# Mutating an antibody Fv against an RteC domain-containing protein

The target, an RteC domain-containing protein from Sphingobacterium: MKYPLNKIIDKIHHQEEKFLSNSSCLIDAAKQMTFYLQGLLSAVKKYVLNEDLKNDEEEVQFFRTIKPQILGRLIYYNKVYRIDTTYAVTNGKMY

The starting Fv: VH: EVQLVESGGGLVQPGGSLRLSCAASGFTRPPLFMSWVRQAPGKGLEWVSLINIIQGSTYYADSVKGRFTISRDNSKNTLYLQMNSLRAEDTAVYYCAREGPFPYDPNSRVWGQGTLVTVSS VL: DIQMTQSPSSLSASVGDRVTITCQASQDIYTILNWYQQKPGKAPKLLIYDALNLQTGVPSRFSGSGSGTDFTFTISSLQPEDIATYYCQQSLNFPYTFGQGTKVEIK

A model of the two together, with the target as the first chain:
Amino acid sequence: MKYPLNKIIDKIHHQEEKFLSNSSCLIDAAKQMTFYLQGLLSAVKKYVLNEDLKNDEEEVQFFRTIKPQILGRLIYYNKVYRIDTTYAVTNGKMY
Amino acid sequence: EVQLVESGGGLVQPGGSLRLSCAASGFTRPPLFMSWVRQAPGKGLEWVSLINIIQGSTYYADSVKGRFTISRDNSKNTLYLQMNSLRAEDTAVYYCAREGPFPYDPNSRVWGQGTLVTVSS
Amino acid sequence: DIQMTQSPSSLSASVGDRVTITCQASQDIYTILNWYQQKPGKAPKLLIYDALNLQTGVPSRFSGSGSGTDFTFTISSLQPEDIATYYCQQSLNFPYTFGQGTKVEIK
């Protein structure tokens, strides 16, 4: 069942719109997105690597698609908004 | 209706100066970046300069550093490119472009139609 | 600087054909890659952002895939209005860089 992973990009986009709508400051919206993405990365990684739920196709989808999109955003926020993303990058590096 | 309109292009001699303007209208949110991208006749796209709207920092391609200055006037919602010491290789259509605050923003990734700069003796 | 190498430089295909264009980055850019379409005399138009996401209003025959250094852009069934030059662009690091473009023509 790949239902959660197929929706992750849509969830990221929805959350981006939500924080943009609710924030008067772009830096605050970016900080909220950074925090959200750190949690999302951890949760999706735990799901994908769970031995009881492990699915090779979902694992490939995570490492080829989902993880790079999350890490790319975190790197981008660090470079562009100067938001500390060290925790998320460390957690995503080898996991 | 969201729109970027460039102006200020024209014919100029080598060593001359020209100031391009980009007027933005119809946007409900500020961009993250505004940029200038150029295209020489029959050639590909080349990024020229960018300004971070939030932090005010500016960035330039090596080919234009020290000669071009990007700036903005928030009260007029206008982006500028001051081009000094122009060379024949600066001949191009110059596009103004707007980029959103995140990798995804459906209202922010907009380009103008361009303004032609010709540097010729 | 991050070099973007686009392939092929030009191609010719029939209406209805599947068209594939590739783009290779000189270093890991995750998925921070855009695909643009440019018709003669017009400004570039964003088709695909963040490697795989279709911009609003863009027909579903366009798609993108890839991450890291290797990216692919596909037109599933080429239409006459798709005659254009296509560019990939990375926006991870300054200077932002474009591939050299792929000119697509109808046979």
């Amino acid at each position: 069942m790949k239902y959660p992973l197929n929706k992750i990009i849509d969830k990221i986009h929805h959350q981006e719109e939500k924080f943009l709508s609710n924030s008067s400051c772009l830096i605050d919206a970016a900080k909220q997105m950074t925090f959200y993405l750190q949690g999302l990365l951890s949760a999706v990684k735990k799901y994908v690597l769970n031995e009881d739920l492990k699915n090779d196709e979902e694992e490939v989808q995570f490492f080829r698609t989902i993880k790079p999109q999350i890490l790319g955003r975190l790197i981008y926020y660090n470079k562009v908004y100067r938001i500390d993303t060290t925790y998320a990058v460390t957690n995503g590096k080898m996991y | 209706e969201v729109q970027l309109v460039e102006s200020g292009g024209g014919l100029v001699q080598p060593g001359g100066s020209l100031r391009l303007s980009c007027a933005a209208s119809g946007f409900t949110r500020p961009p993250l970046f505004m940029s200038w991208v150029r295209q020489a006749p029959g050639k590909g796209l080349e990024w020229v300069s960018l300004i971070n709207i939030i932090q005010g920092s500016t960035y330039y391609a090596d080919s234009v550093k020290g000669r071009f200055t990007i700036s903005r006037d928030n009260s007029k919602n206008t982006l500028y490119l001051q081009m000094n010491s122009l060379r024949a290789e600066d001949t191009a259509v110059y596009y103004c472009a707007r980029e959103g605050p995140f990798p995804y923003d459906p209202n922010s990734r907009v380009w103008g139609q361009g303004t032609l700069v010709t540097v010729s003796s | 600087d991050i070099q973007m190498t686009q392939s092929p430089s030009s191609l010719s295909a029939s209406v209805g054909d599947r068209v594939t264009i590739t783009c290779q980055a000189s270093q890991d850019i995750y998925t921070i890659l855009n695909w643009y379409q440019q018709k003669p005399g017009k400004a570039p138009k964003l088709l695909i952002y963040d490697a795989l996401n279709l911009q609003t209003g863009v027909p579903s025959r366009f798609s993108g895939s890839g991450s890291g250094t290797d990216f692919t852009f596909t037109i599933s069934s080429l239409q006459p209005e798709d005659i254009a030059t296509y560019y990939c662009q990375q926006s991870l690091n300054f200077p932002y860089t474009f591939g050299q473009g792929t000119k697509v023509e109808i046979k």

The site is largely helical. VH faces target residues H13, L20, L26, I27 and the stretch from Y76 to Y81, while VL lies mainly along R64 to K79. Antibody residues carry a VH or VL label and are numbered sequentially along each chain; unlabelled residues belong to the target. All structures and binding outcomes here are computed, not measured.

## Round 1: VH F102L and VL L52I

The complex bearing VH F102L and VL L52I is predicted to be tighter than the starting one. In CDR-H3, the phenylalanine rests against Y77, whereas leucine meets E16 and L20, and nearby VH Y104 gains a hydrogen bond to E17. VL I52 keeps Q69 but leaves T65. A better-seated loop may explain the gain, though either mutation could contribute. Both are carried forward.

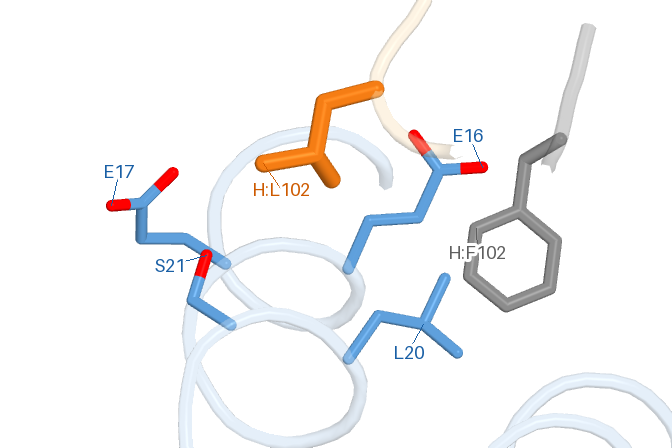
VH F102L near E16, E17, L20 and S21, with the old binder overlaid on the new pose, the old side chain gray, the new one orange and target residues blue. Each close-up shows one of several predicted models, with close polar atoms joined by dashes; the text follows the consensus of the predictions, so the two can differ.

## Round 2: VH E99D and VL L92P

With the best design so far as the baseline, VH E99D and VL L92P sharply lower predicted affinity. VH E99 hydrogen-bonds to Y76, which the shorter aspartate apparently cannot reach. VL P92 gains a backbone hydrogen bond to K79, but CDR-L1 loses its hold on K93. Neither mutation is kept.

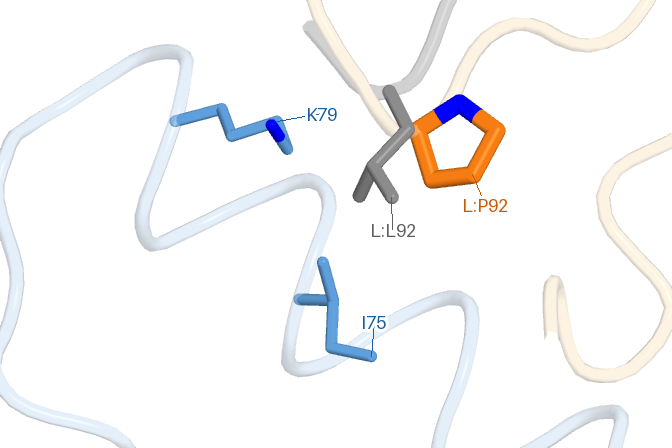
VL L92P beside I75 and K79.

## Round 3: VH F33L and VH L102Y

For the VH F33L, VH L102Y variant, we'd expect binding on par with the best design so far. Leucine covers V80 as phenylalanine does. VH Y102 leaves E16 and L20 for R73, Y76 and Y77, adding a backbone hydrogen bond to Y81, so one set of contacts seems to replace another. The pair is set aside.

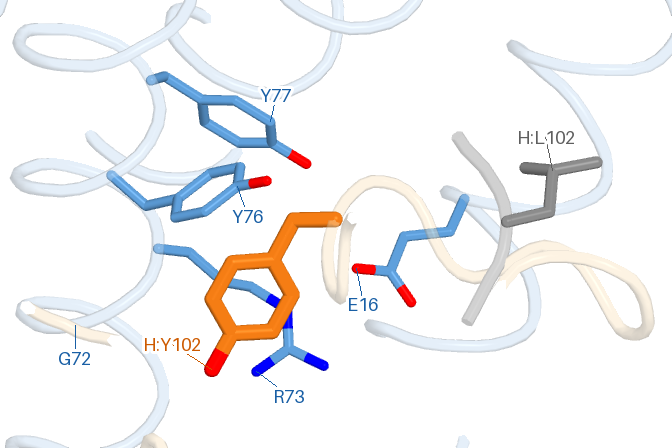
VH L102Y with E16, R73, Y76 and Y77, the old binder overlaid on the new pose.

## Round 4: VH E99F and VH P103Y

If VH E99F and VH P103Y are introduced, the predicted verdict is severe impairment. VH Y103 engages R73, Y76 and Y77, where proline only grazes R73. However, VH F99 loses the hydrogen bond to Y76, and the K93 contacts disappear. Two new rings and one less proline may distort CDR-H3. Both mutations are dropped.

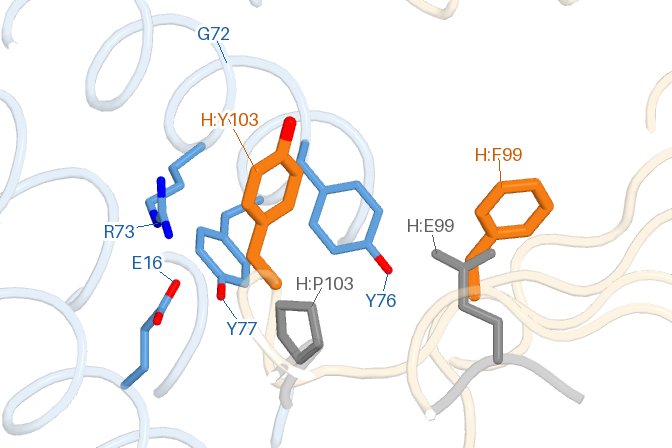
VH P103Y and VH E99F near R73, Y76 and Y77.

## Round 5: VL I32T and VL D50N

The VL I32T and VL D50N changes hurt predicted binding badly. Threonine still touches I75, but offers less nonpolar surface. The neutral VL N50 loses aspartate's salt bridge to R73 and backbone hydrogen bond to Q69, and the K93 contacts go too. Either mutation could be responsible, and neither stays.

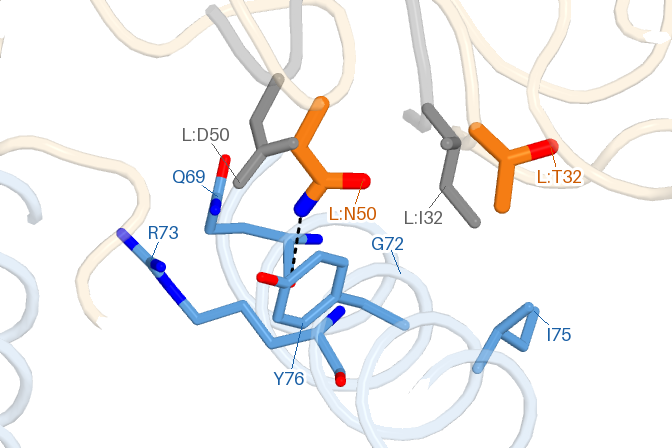
VL D50N and VL I32T facing Q69, R73 and I75.

## Round 6: VH L32P and VH Q55I

VH L32P and VH Q55I, placed in the best design so far, shift modelled binding unfavorably. Proline retains V80 but gives up leucine's contact with Y81, while isoleucine lies against R82 as glutamine does. More distant bonds to E17 and K93 are also lost, leaving the cause uncertain. The pair is discarded.

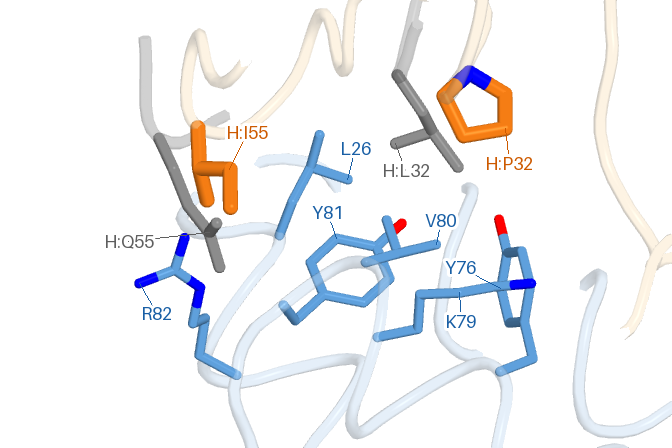
VH L32P and VH Q55I near V80, Y81 and R82.

## Round 7: VH L102K and VL I52S

The complex bearing VH L102K and VL I52S is likely much looser than with the best design so far. Lysine bonds to E17 and S21 but abandons E16 and L20, serine scarcely reaches Q69, and the K93 contacts vanish. The new polar bonds may not repay the lost packing. Neither mutation is retained.

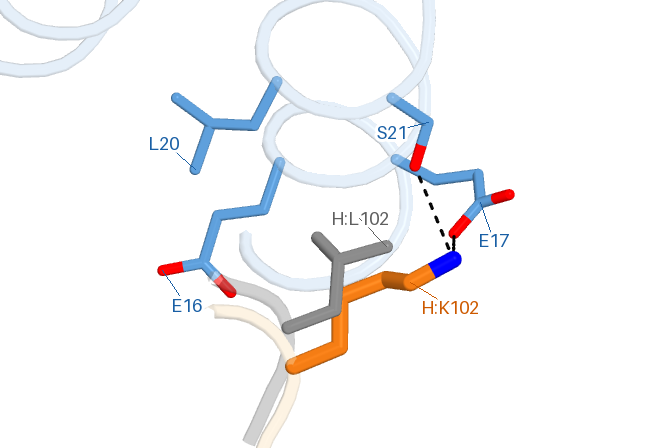
VH L102K among E16, E17, L20 and S21.

## Round 8: VH F33L and VL T31S

Relative to the best design so far, VH F33L and VL T31S raise predicted affinity. Serine preserves threonine's contacts with P68 and Q69 and adds a hydrogen bond to Q69. Leucine still covers V80, while VH N52 and VH Q55 gain hydrogen bonds to the backbone of V80 and K79, respectively. The smaller side chains may allow a closer approach. Both are carried forward.

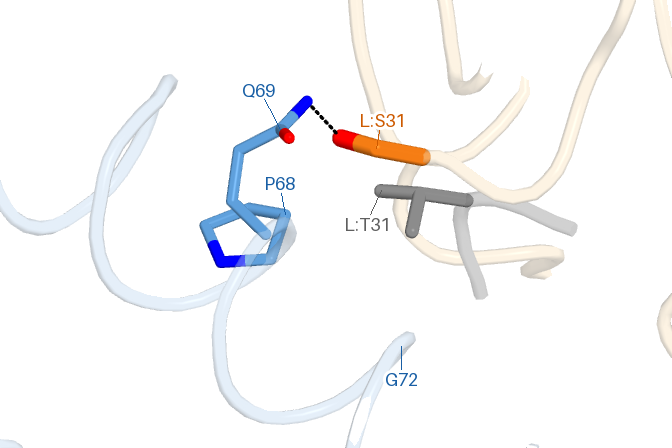
VL T31S beside P68, Q69 and G72.

## Round 9: VH G100N and VL S31I

With VH G100N and VL S31I, we'd expect binding to match the best design so far. VH position 100 only brushes Y76 either way. Isoleucine trades Q69 for G72 while keeping P68, and VH R29 gains a salt bridge to E17. Serine's hydrogen bond thus appears replaceable. The pair is not adopted.

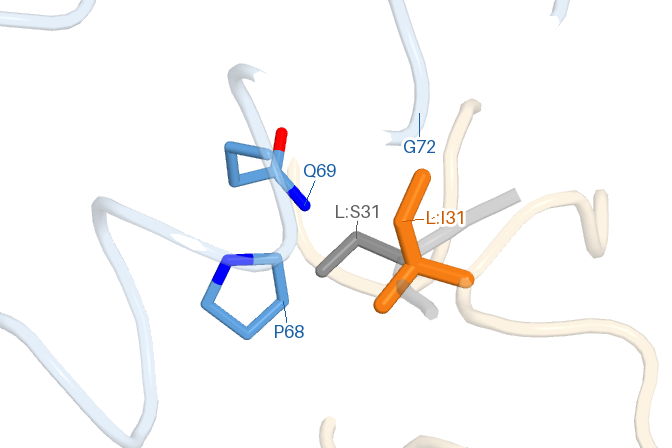
VL S31I against P68, Q69 and G72.

## Round 10: VH L32P and VH Y104R

Introducing VH L32P and VH Y104R brings a predicted improvement. Tyrosine lies against H13 and E17; arginine keeps H13 and forms salt bridges with both D10 and E17, a plausible source of the gain. Proline largely withdraws from Y76, V80 and Y81. VH E99 also loses its bond to Y76, so that bond alone may not explain rounds 2 and 4. Both mutations are carried forward.

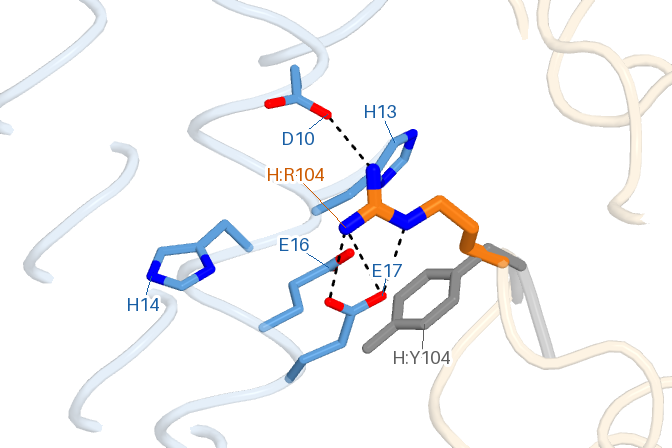
VH Y104R with D10, H13 and E17.

## Round 11: VH N52V and VL Y49L

The VH N52V and VL Y49L changes hurt predicted binding. Valine touches V80 but cannot reproduce asparagine's hydrogen bond to its backbone. The framework residue VL Y49 both hydrogen-bonds to H13 and rests against it, whereas leucine makes no lasting contact. Either loss could matter, and both mutations are dropped.

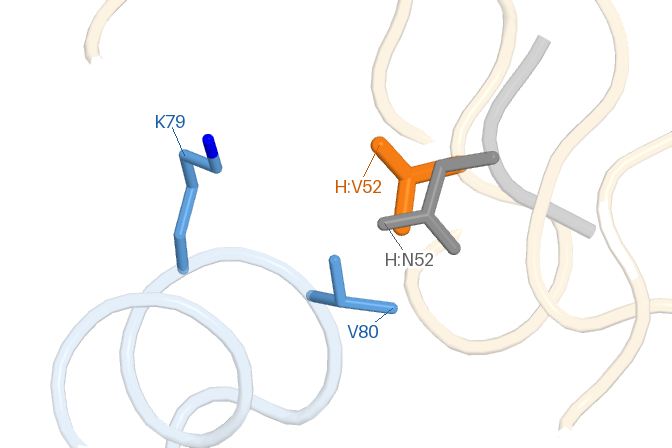
VH N52V beside K79 and V80.

## Round 12: VH L33I and VH P101E

VH L33I and VH P101E leave modelled binding about where it is in the best design so far. Isoleucine takes over the V80 contact, and glutamate, like proline, only skims the target. VH Q55 loses a hydrogen bond to R82 at no evident cost. Neither mutation is kept.

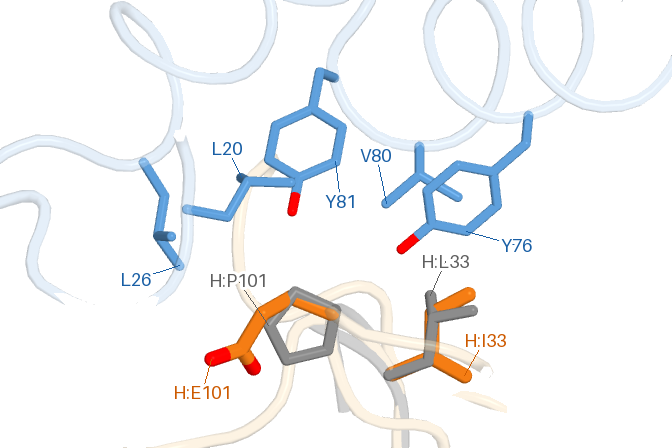
VH P101E and VH L33I near L20, Y76, V80 and Y81.

## Round 13: VH I54V and VH R104Y

The complex bearing VH I54V and VH R104Y is likely looser than with the best design so far. Valine maintains contact with I27 and Y81. The restored tyrosine keeps H13 but forfeits the salt bridges to D10 and E17, making it the more likely cause. The pair is discarded.

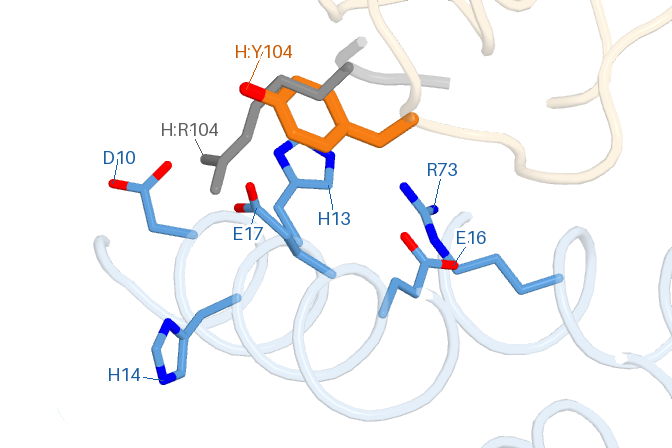
VH R104Y facing D10, H13 and E17.

## Round 14: VH P31A and VH I54V

Against the best design so far, VH P31A and VH I54V keep predicted affinity near baseline. Neither residue at VH position 31 holds the target, and valine again meets I27 and Y81. This tolerance points further to VH R104Y as the cause in round 13. Neither mutation is adopted.

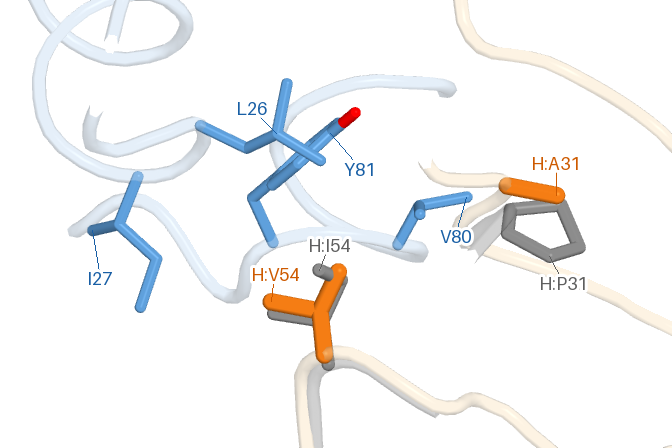
VH I54V and VH P31A near L26, I27 and Y81.

## Round 15: VH I54V and VH Q55I

For the VH I54V, VH Q55I variant, we'd expect binding similar to the best design so far. Valine preserves the I27 and Y81 contacts. Isoleucine stays against R82 without glutamine's hydrogen bond, which again looks dispensable. The pair is set aside.

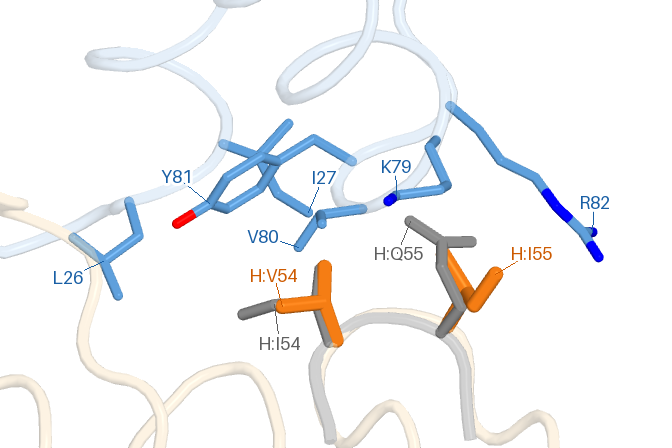
VH Q55I and VH I54V with I27, Y81 and R82.

## Round 16: VH R104K and VL D50G

If VH R104K and VL D50G are introduced, predicted binding is greatly impaired. Lysine touches E16 and E17 but loses H13 and both salt bridges, and VH L102 slips off E16 and E17. Charge alone may not replace arginine's broad guanidinium group. Glycine keeps the backbone bond to Q69, yet could loosen CDR-L2. Both are dropped.

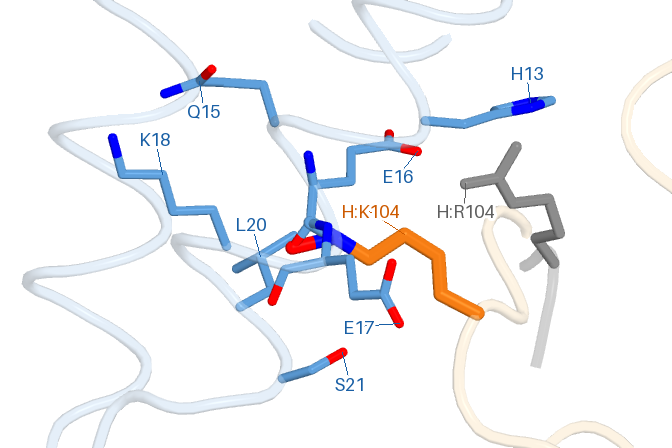
VH R104K near H13, E16 and E17.

## Round 17: VH L33Y and VL S31W

The VH L33Y and VL S31W changes weaken predicted binding severely. Tyrosine still meets V80. Tryptophan keeps P68 but loses Q69, while VL Y30 leaves P68 and L71 and VL S67 loses its hydrogen bond to the R64 backbone. The large indole may push VL off the helix. Neither mutation stays.

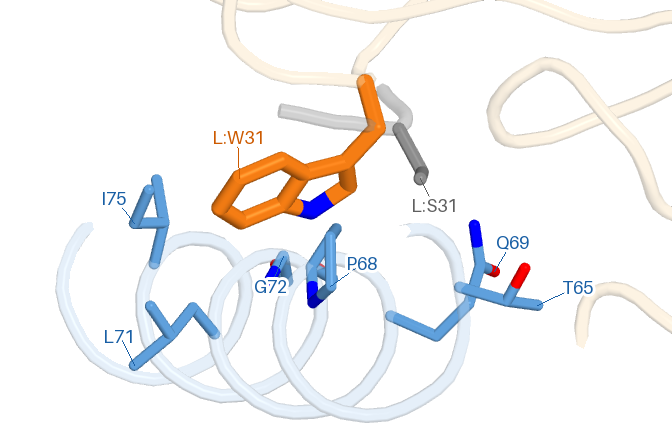
VL S31W beside P68, Q69 and L71.

## The resulting design

The best design overall comes from round 10 and combines VH L32P, F33L, F102L and Y104R with VL T31S and L52I. It is predicted to bind far better than the starting Fv, with a confidently modelled interface.

Its sequence: VH: EVQLVESGGGLVQPGGSLRLSCAASGFTRPPPLMSWVRQAPGKGLEWVSLINIIQGSTYYADSVKGRFTISRDNSKNTLYLQMNSLRAEDTAVYYCAREGPLPRDPNSRVWGQGTLVTVSS VL: DIQMTQSPSSLSASVGDRVTITCQASQDIYSILNWYQQKPGKAPKLLIYDAINLQTGVPSRFSGSGSGTDFTFTISSLQPEDIATYYCQQSLNFPYTFGQGTKVEIK

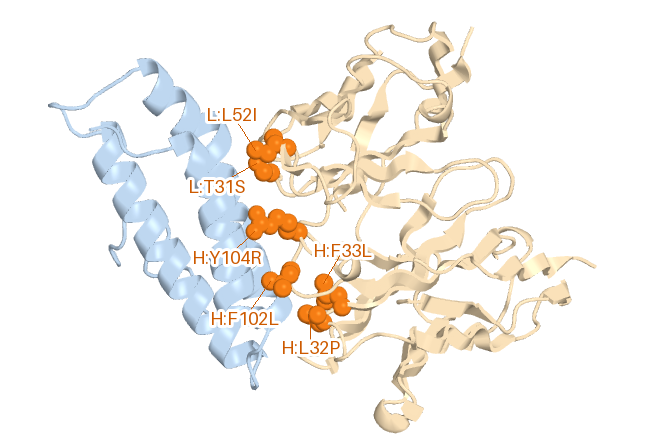
The final complex, with the target pale blue, the binder pale orange and side chains that differ from the start as orange spheres.

## What this target wants from a binder

Because the mutations come in pairs, single-position preferences are inferences. At the acidic helix, the predictions favor arginine at VH 104, bridging D10 and E17 across H13. Leucine at VH 102 covers E16, E17 and L20, and VL Y49 adds a ring and a hydrogen bond at H13.

Around I27, V80 and Y81, they favor medium-sized aliphatic side chains: leucine or isoleucine at VH 33, and isoleucine or valine at VH 54. VH N52 supplies a hydrogen bond to the V80 backbone.

Along P68 to I75, the favored design has nonpolar packing from VL Y30, VL I32 and VL I52, aspartate at VL 50, and a modest side chain such as serine at VL 31. VH positions 31, 55, 100 and 101 appear more forgiving.

The predictions argue against replacing VH E99 or VL D50, lysine at VH 102 or 104, small polar residues at VL 32 or 52, and tryptophan at VL 31. Each appears only in pairs with much weaker modelled binding, even when new contacts form.